Side-chain swaps in a minibinder against a molybdate transport regulator

The target was the molybdate transport system regulatory protein from Alphaproteobacteria, possibly a single domain of it: MLKIKIQIYCGDEIAMGPGKADLLDAIVSEGSISGAGRKLGMSYRRCWLLVDVMNRCWDMPLVATSSEGARLTERGAEILRDYRDLQEKVCTAGAQGGRALEQYVRAQPLAARAQS

The starting design was a helical minibinder of 68 residues: HEEEEEEEEDARELLAKFISKVRKQFRRLGLAGSAELIEVIAQLRSYYESKDYDEMSALYSQVMAALQ

The site centered on a target helix bearing Tyr44, Arg45 and Trp48, with Ser43 in the loop just before it. Target residues 32 to 34 and 65 to 67 lay alongside. The binder faced this surface with helices 1 and 3. Every structure and outcome described here was computed, and no binding was measured in an experiment. Each mutant was made from the best design so far, called the incumbent, and compared with it. All swaps were in the binder.

(1) Leu14→Gln and Ser57→Tyr were made together. Leu14, in helix 1, had rested against target Tyr44, Arg45 and Trp48. Ser57, in helix 3, had touched both aromatic residues and hydrogen-bonded to Tyr44. The mutant ranked far lower than the incumbent and was discarded. It could not be placed on the target with confidence. A polar amide may have suited the leucine's hydrophobic surroundings poorly, or the new ring may have lacked room.

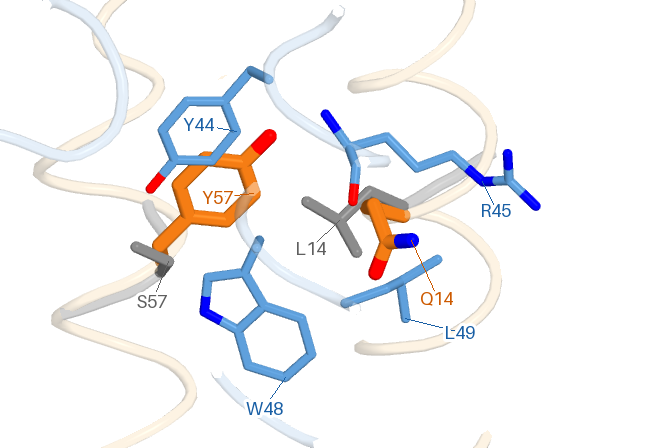
Leu14→Gln and Ser57→Tyr are laid onto the earlier design's pose, with old side chains gray, new ones orange, and target Tyr44, Arg45, Trp48 and Leu49 blue. Here and below, any dashes link polar atoms that lie close in one sampled model; a bond that most other predictions lack is treated as absent in the text.

(2) Glu13→Pro and Leu14→Ile altered neighbors in helix 1. Glu13 had formed a salt bridge with target Arg45, while Leu14 had touched Tyr44, Arg45 and Trp48. This pair scored far below the incumbent, and no reliable arrangement of the complex emerged. Proline lacks both the charge for a salt bridge and the backbone NH for a helical hydrogen bond, and isoleucine branches closer to the backbone than leucine. Either swap could have been responsible.

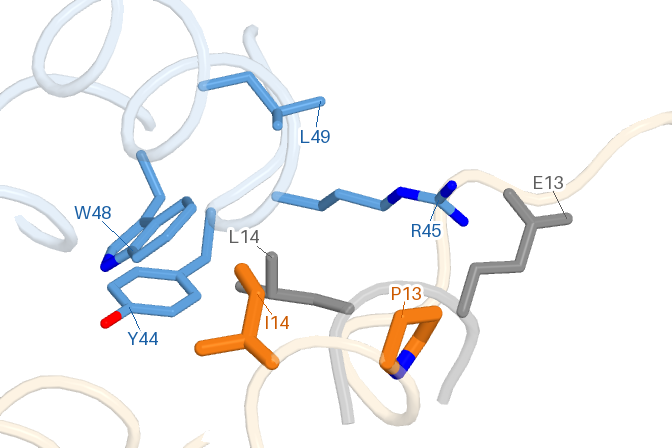
Leu14→Ile and Glu13→Pro are shown with target Tyr44, Arg45, Trp48 and Leu49.

(3) Phe18→Met was combined with Ser57→Gly. Phe18, in helix 1, had leaned on target Trp48, and Ser57 had met Trp48 and hydrogen-bonded to Tyr44. The mutant ranked worse and was not kept. Met18 still reached Trp48, but Gly57 only grazed the two aromatic residues, and binder Asp10 no longer packed against target Ser43. The loss of the phenyl ring, the loss of the hydroxyl and glycine's low helix propensity were all plausible costs.

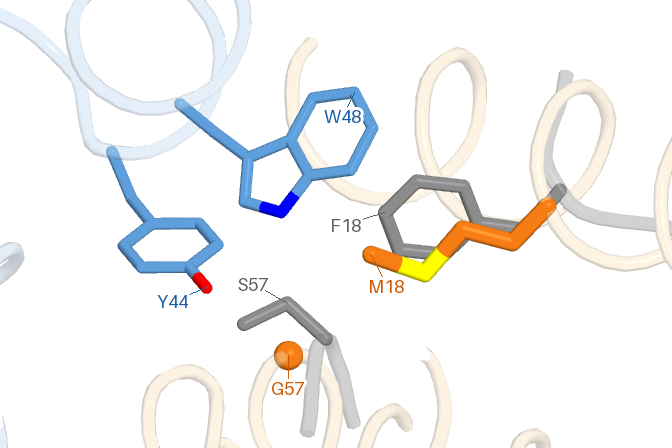
Ser57→Gly and Phe18→Met are shown with target Tyr44 and Trp48.

(4) Ser57→Ile and Tyr60→Phe both fell in helix 3, where Ser57 had sat against target Tyr44 and Trp48, and Tyr60 against Trp48. In silico, the mutant underperformed the incumbent by a wide margin. Its position on the target was too uncertain for contacts to be read. Isoleucine may have crowded the space and could not supply serine's side-chain hydrogen bond, although removing the Tyr60 hydroxyl may also have mattered.

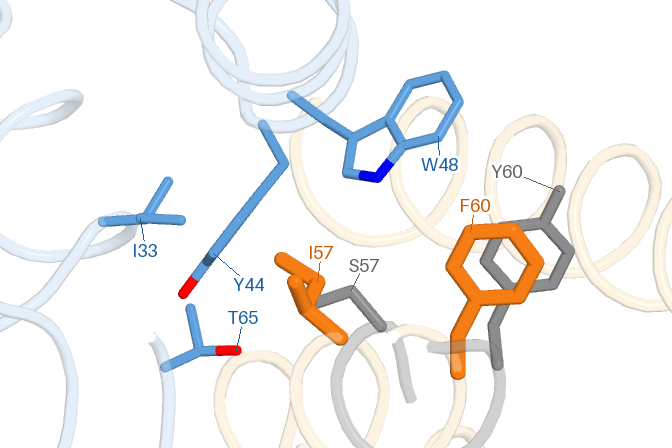
Ser57→Ile and Tyr60→Phe are shown with target Ile33, Tyr44, Trp48 and Thr65.

(5) Leu14→Val was paired with Tyr60→Phe. Both old residues had touched target Trp48, and Leu14 had also reached Tyr44 and Arg45. The result ranked far worse, leaving the incumbent in place. No dependable complex was predicted. Valine, shorter and β-branched, may have failed to fill the leucine's space, but its effect could not be separated from that of Phe60.

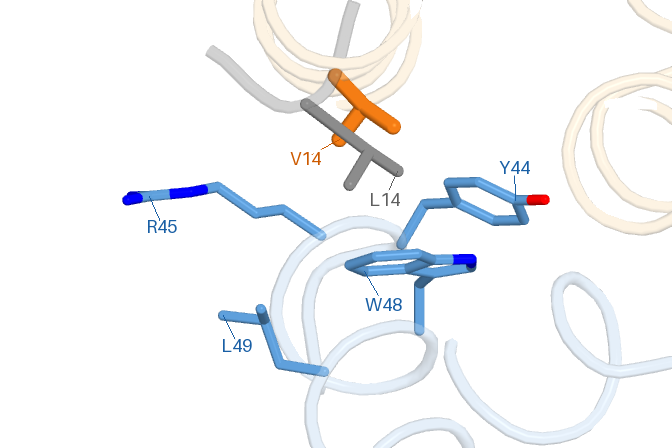
Leu14→Val is shown with target Tyr44, Arg45, Trp48 and Leu49.

(6) Glu55→Arg reversed the charge of a helix 3 residue that had made no lasting contact with the target. The mutant ranked higher and became the incumbent. Arg55 only brushed target Ser67, but its neighbor Asp54 gained a hydrogen bond to the backbone of target Ile33. Binder Asp10 and Lys17 lost their packing against target Ser43 and Leu49, respectively. The binder may have settled differently in a way that favored helix 3, since the arginine's own contact seemed too light to explain the gain.

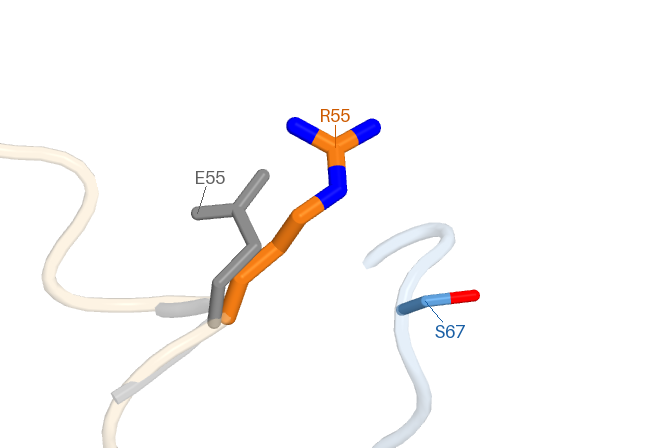
Glu55→Arg is shown with target Ser67.

(7) Tyr53→Ile and Tyr60→Phe were introduced into the Arg55 design. Tyr53, in helix 3, had lain against target Tyr44 and hydrogen-bonded to it through its own backbone, while Tyr60 had touched Trp48. This mutant scored far below the incumbent. Both new residues kept those contacts, and binder Arg55 gained packing and a hydrogen bond with target Ser67. However, binder Glu7 lost its hold on target Ser43 and Tyr44, and binder Ser57 its packing against Trp48. One or both tyrosines may therefore have helped to seat the binder as a whole.

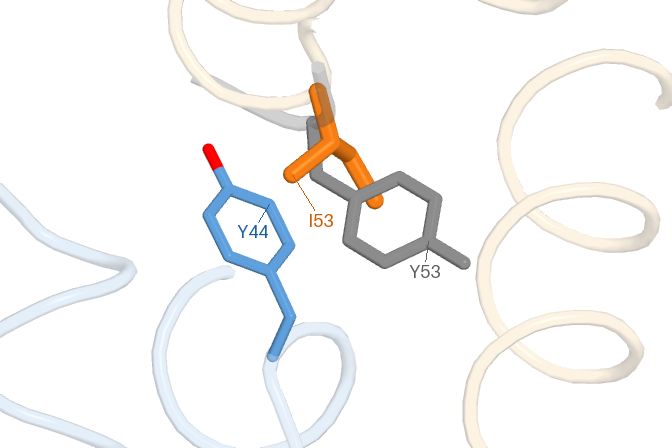
Tyr53→Ile is shown with target Tyr44.

(8) Phe18→Met, made alone, replaced a ring that had rested on target Trp48. The mutant ranked lower and was set aside. Met18 preserved that contact, while binder Ser57 gained a hydrogen bond to Trp48 but stopped packing against it and Tyr44. A flat, rigid ring probably supported the target's indole better than a flexible thioether did.

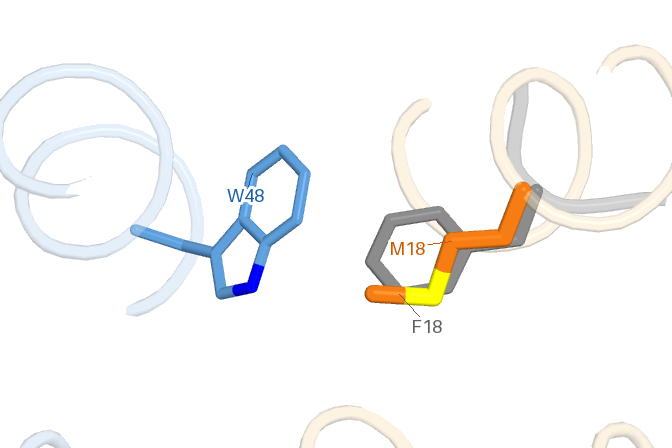
Phe18→Met is shown with target Trp48.

(9) Phe18→Met was joined by Glu39→Gln. Phe18 had contacted target Trp48, whereas Glu39, in helix 2, had no regular partner on the target. The pair underperformed the incumbent in silico. Contacts changed just as they had with Met18 alone, and Gln39 stayed out of the interface, so the methionine was the likely cause.

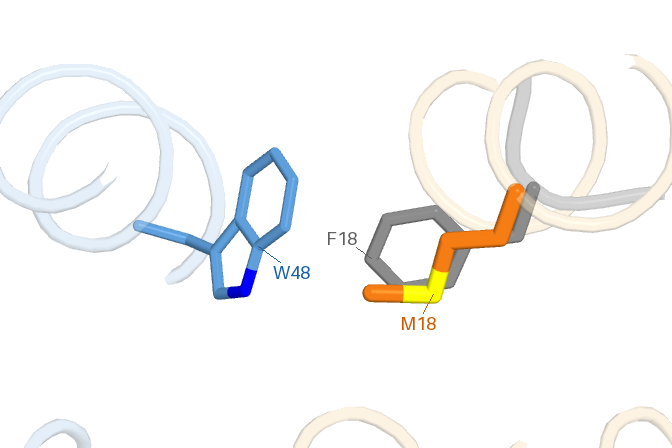
The Phe18→Met swap of this pair is shown with target Trp48.

(10) Asp10→Ser and Lys17→Phe both lay in helix 1. In the incumbent, Asp10 had hydrogen-bonded to target Ser43 and lain against Arg45 in a salt bridge, while Lys17 had only skimmed Leu49. The mutant outperformed the incumbent in silico, and both swaps were carried forward with Arg55. Ser10 made only faint contact with Ser43 and Arg45, but Phe17 settled against target Trp48. Added aromatic packing plausibly outweighed the lost polar contacts, although neither swap was tested alone and the credit could not be divided.

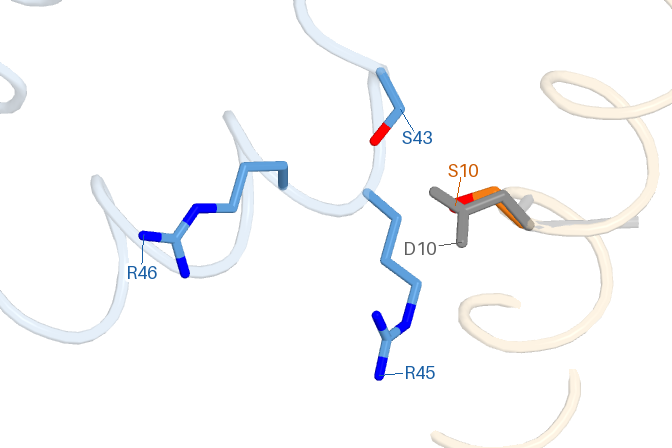
Asp10→Ser is shown with target Ser43, Arg45 and Arg46.

(11) Lys21→Arg changed a helix 1 residue with no persistent target contact. The mutant ranked about level with the new incumbent and was not adopted. Arg21 found no partner either, so exchanging one positive side chain for another presumably left the interface much as it was.

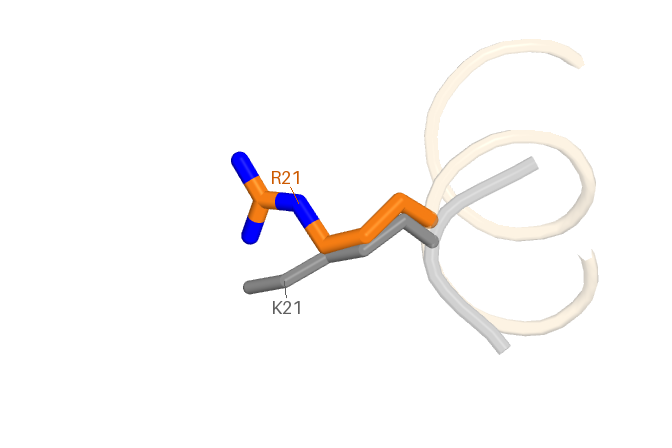
Lys21→Arg is shown, with no target residue close enough to draw.

(12) Leu29→Lys fell near the end of helix 1, where the leucine had not engaged the target. The ranking was essentially unchanged, and the incumbent stayed. Lys29 also remained outside the interface, which probably explained why the added charge was tolerated.

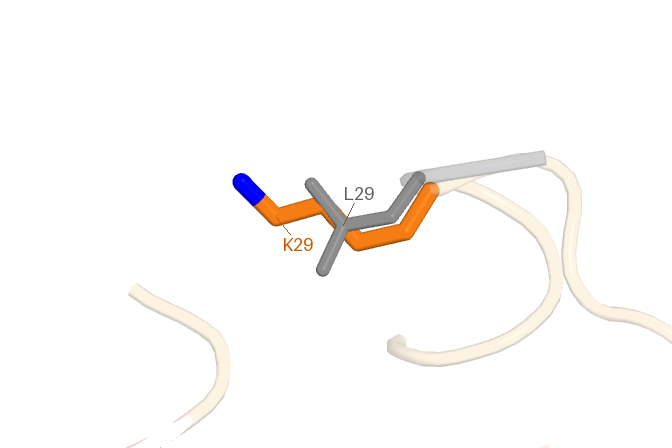
Leu29→Lys is shown, with no target residue in drawing range.

(13) Lys21→Arg was combined with Ala35→Pro, the latter in helix 2. Neither old residue had held a contact with the target. The mutant scored on a par with the incumbent, which was retained, and neither new residue gained a contact. Position 35 lay early in its helix, where proline is often easier to accommodate.

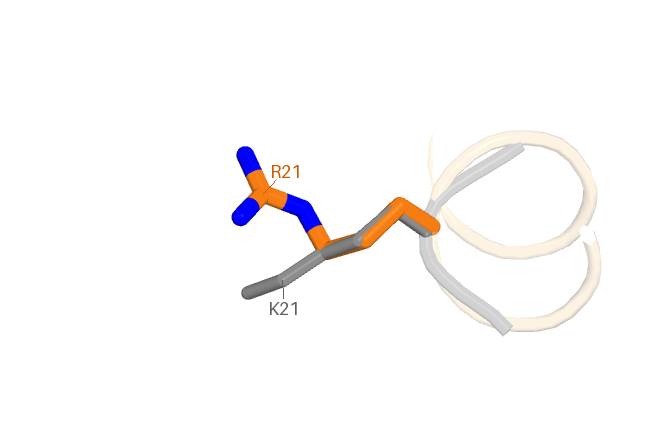
The Lys21→Arg swap of this pair is shown, with no target residue near enough to include.

(14) Glu7→Asn shortened and neutralized a helix 1 residue that had touched target Ser43 and hydrogen-bonded to the backbone of Tyr44. It ranked about the same as the incumbent and was not carried forward. Asn7 reproduced both contacts, and binder Ser10 gained packing against target Arg45. The position appeared to accept a hydrogen-bonding side chain with or without a negative charge.

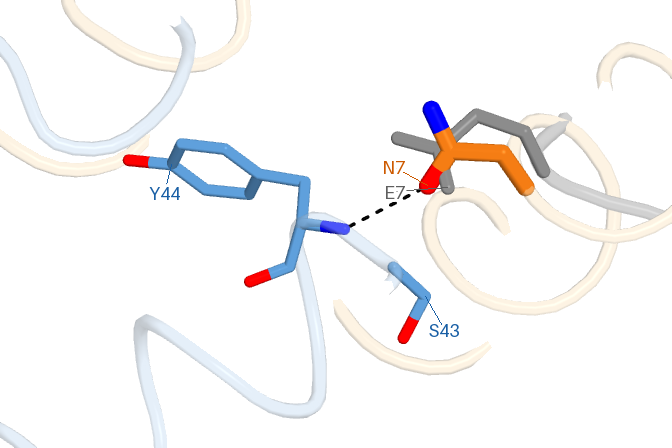
Glu7→Asn is shown with target Ser43 and Tyr44.

(15) Phe17→Tyr added a hydroxyl to a ring that had lain on target Trp48. Mutant and incumbent ranked roughly alike, so Phe17 stayed. Tyr17 met Trp48 as well, suggesting that the ring made the contact and the hydroxyl added little.

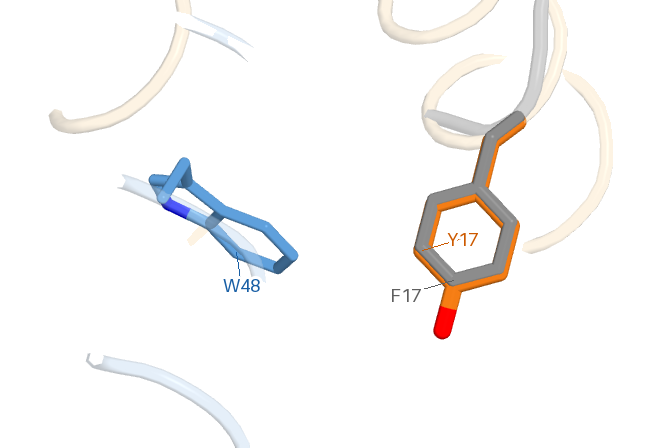
Phe17→Tyr is shown with target Trp48.

(16) Ser57→Glu replaced the serine that had hydrogen-bonded to target Tyr44 and nestled against it and Trp48. The mutant ranked far lower and was dropped. The prediction gave it no trustworthy placement on the target. This single swap isolated position 57, where a long, charged side chain probably could neither fit nor remain solvated beside the two rings. Crowding would also fit the earlier results with tyrosine and isoleucine, and the fact that the glycine mutant had stayed docked.

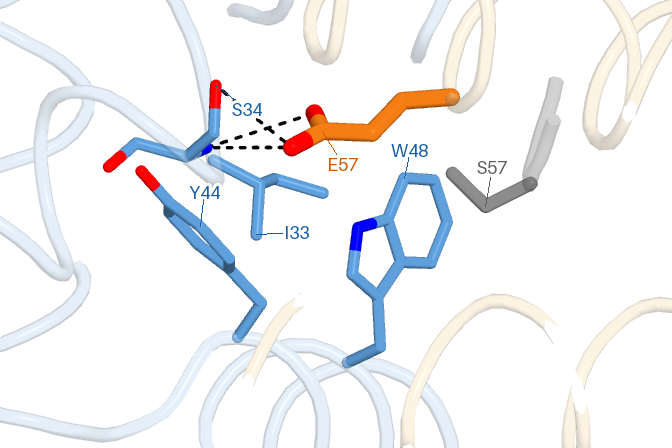
Ser57→Glu is shown with target Ile33, Ser34, Tyr44 and Trp48.

(17) Lys21→Arg was paired with Leu31→Val, in the loop after helix 1. Both old residues had lacked any stable target contact. The mutant scored about even with the incumbent and did not replace it. The new side chains likewise stayed clear of the interface, the probable reason that so little changed.

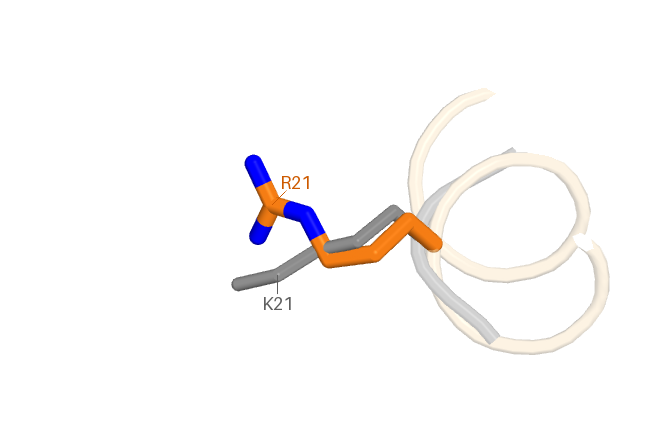
Lys21→Arg is shown without target residues, none being close enough.

The best design overall was mutant 10, which carried Asp10→Ser, Lys17→Phe and Glu55→Arg. It ranked far higher than the starting design, and its interface was predicted with confidence.

Its sequence was: HEEEEEEEESARELLAFFISKVRKQFRRLGLAGSAELIEVIAQLRSYYESKDYDRMSALYSQVMAALQ

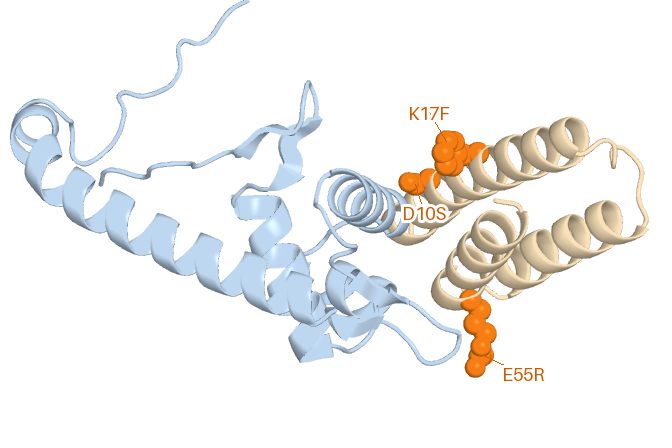
The whole final complex is shown with the target pale blue, the binder pale orange, and side chains that differ from the start as orange spheres.

For this target, the predictions favored a binder that surrounded target Tyr44 and Trp48 with hydrophobic and aromatic side chains. In helix 1, this meant leucine at 14, phenylalanine or tyrosine at 17, and phenylalanine in preference to methionine at 18. In helix 3, it meant a small, hydrogen-bonding serine at 57, flanked by tyrosines at 53 and 60. The case for Leu14, Tyr53 and Tyr60 was less direct, because each was changed only alongside another residue.

Around this core, the favored design placed a hydrogen-bonding glutamate at 7 against the target Tyr44 backbone, where asparagine served about as well. Binder Glu13 paired with target Arg45, binder Asp54 hydrogen-bonded to target Ile33 and Ser34, and binder Ala58 rested on target Ser66. Arginine was preferred to glutamate at 55, and serine was accepted at 10 in the company of Phe17. The swaps tried at binder positions 21, 29, 31 and 35 made little difference. The predictions argued most clearly against a large or charged residue at 57, and they also counseled against giving up the ring at 18, putting proline at 13, or disturbing Leu14 and the two interface tyrosines.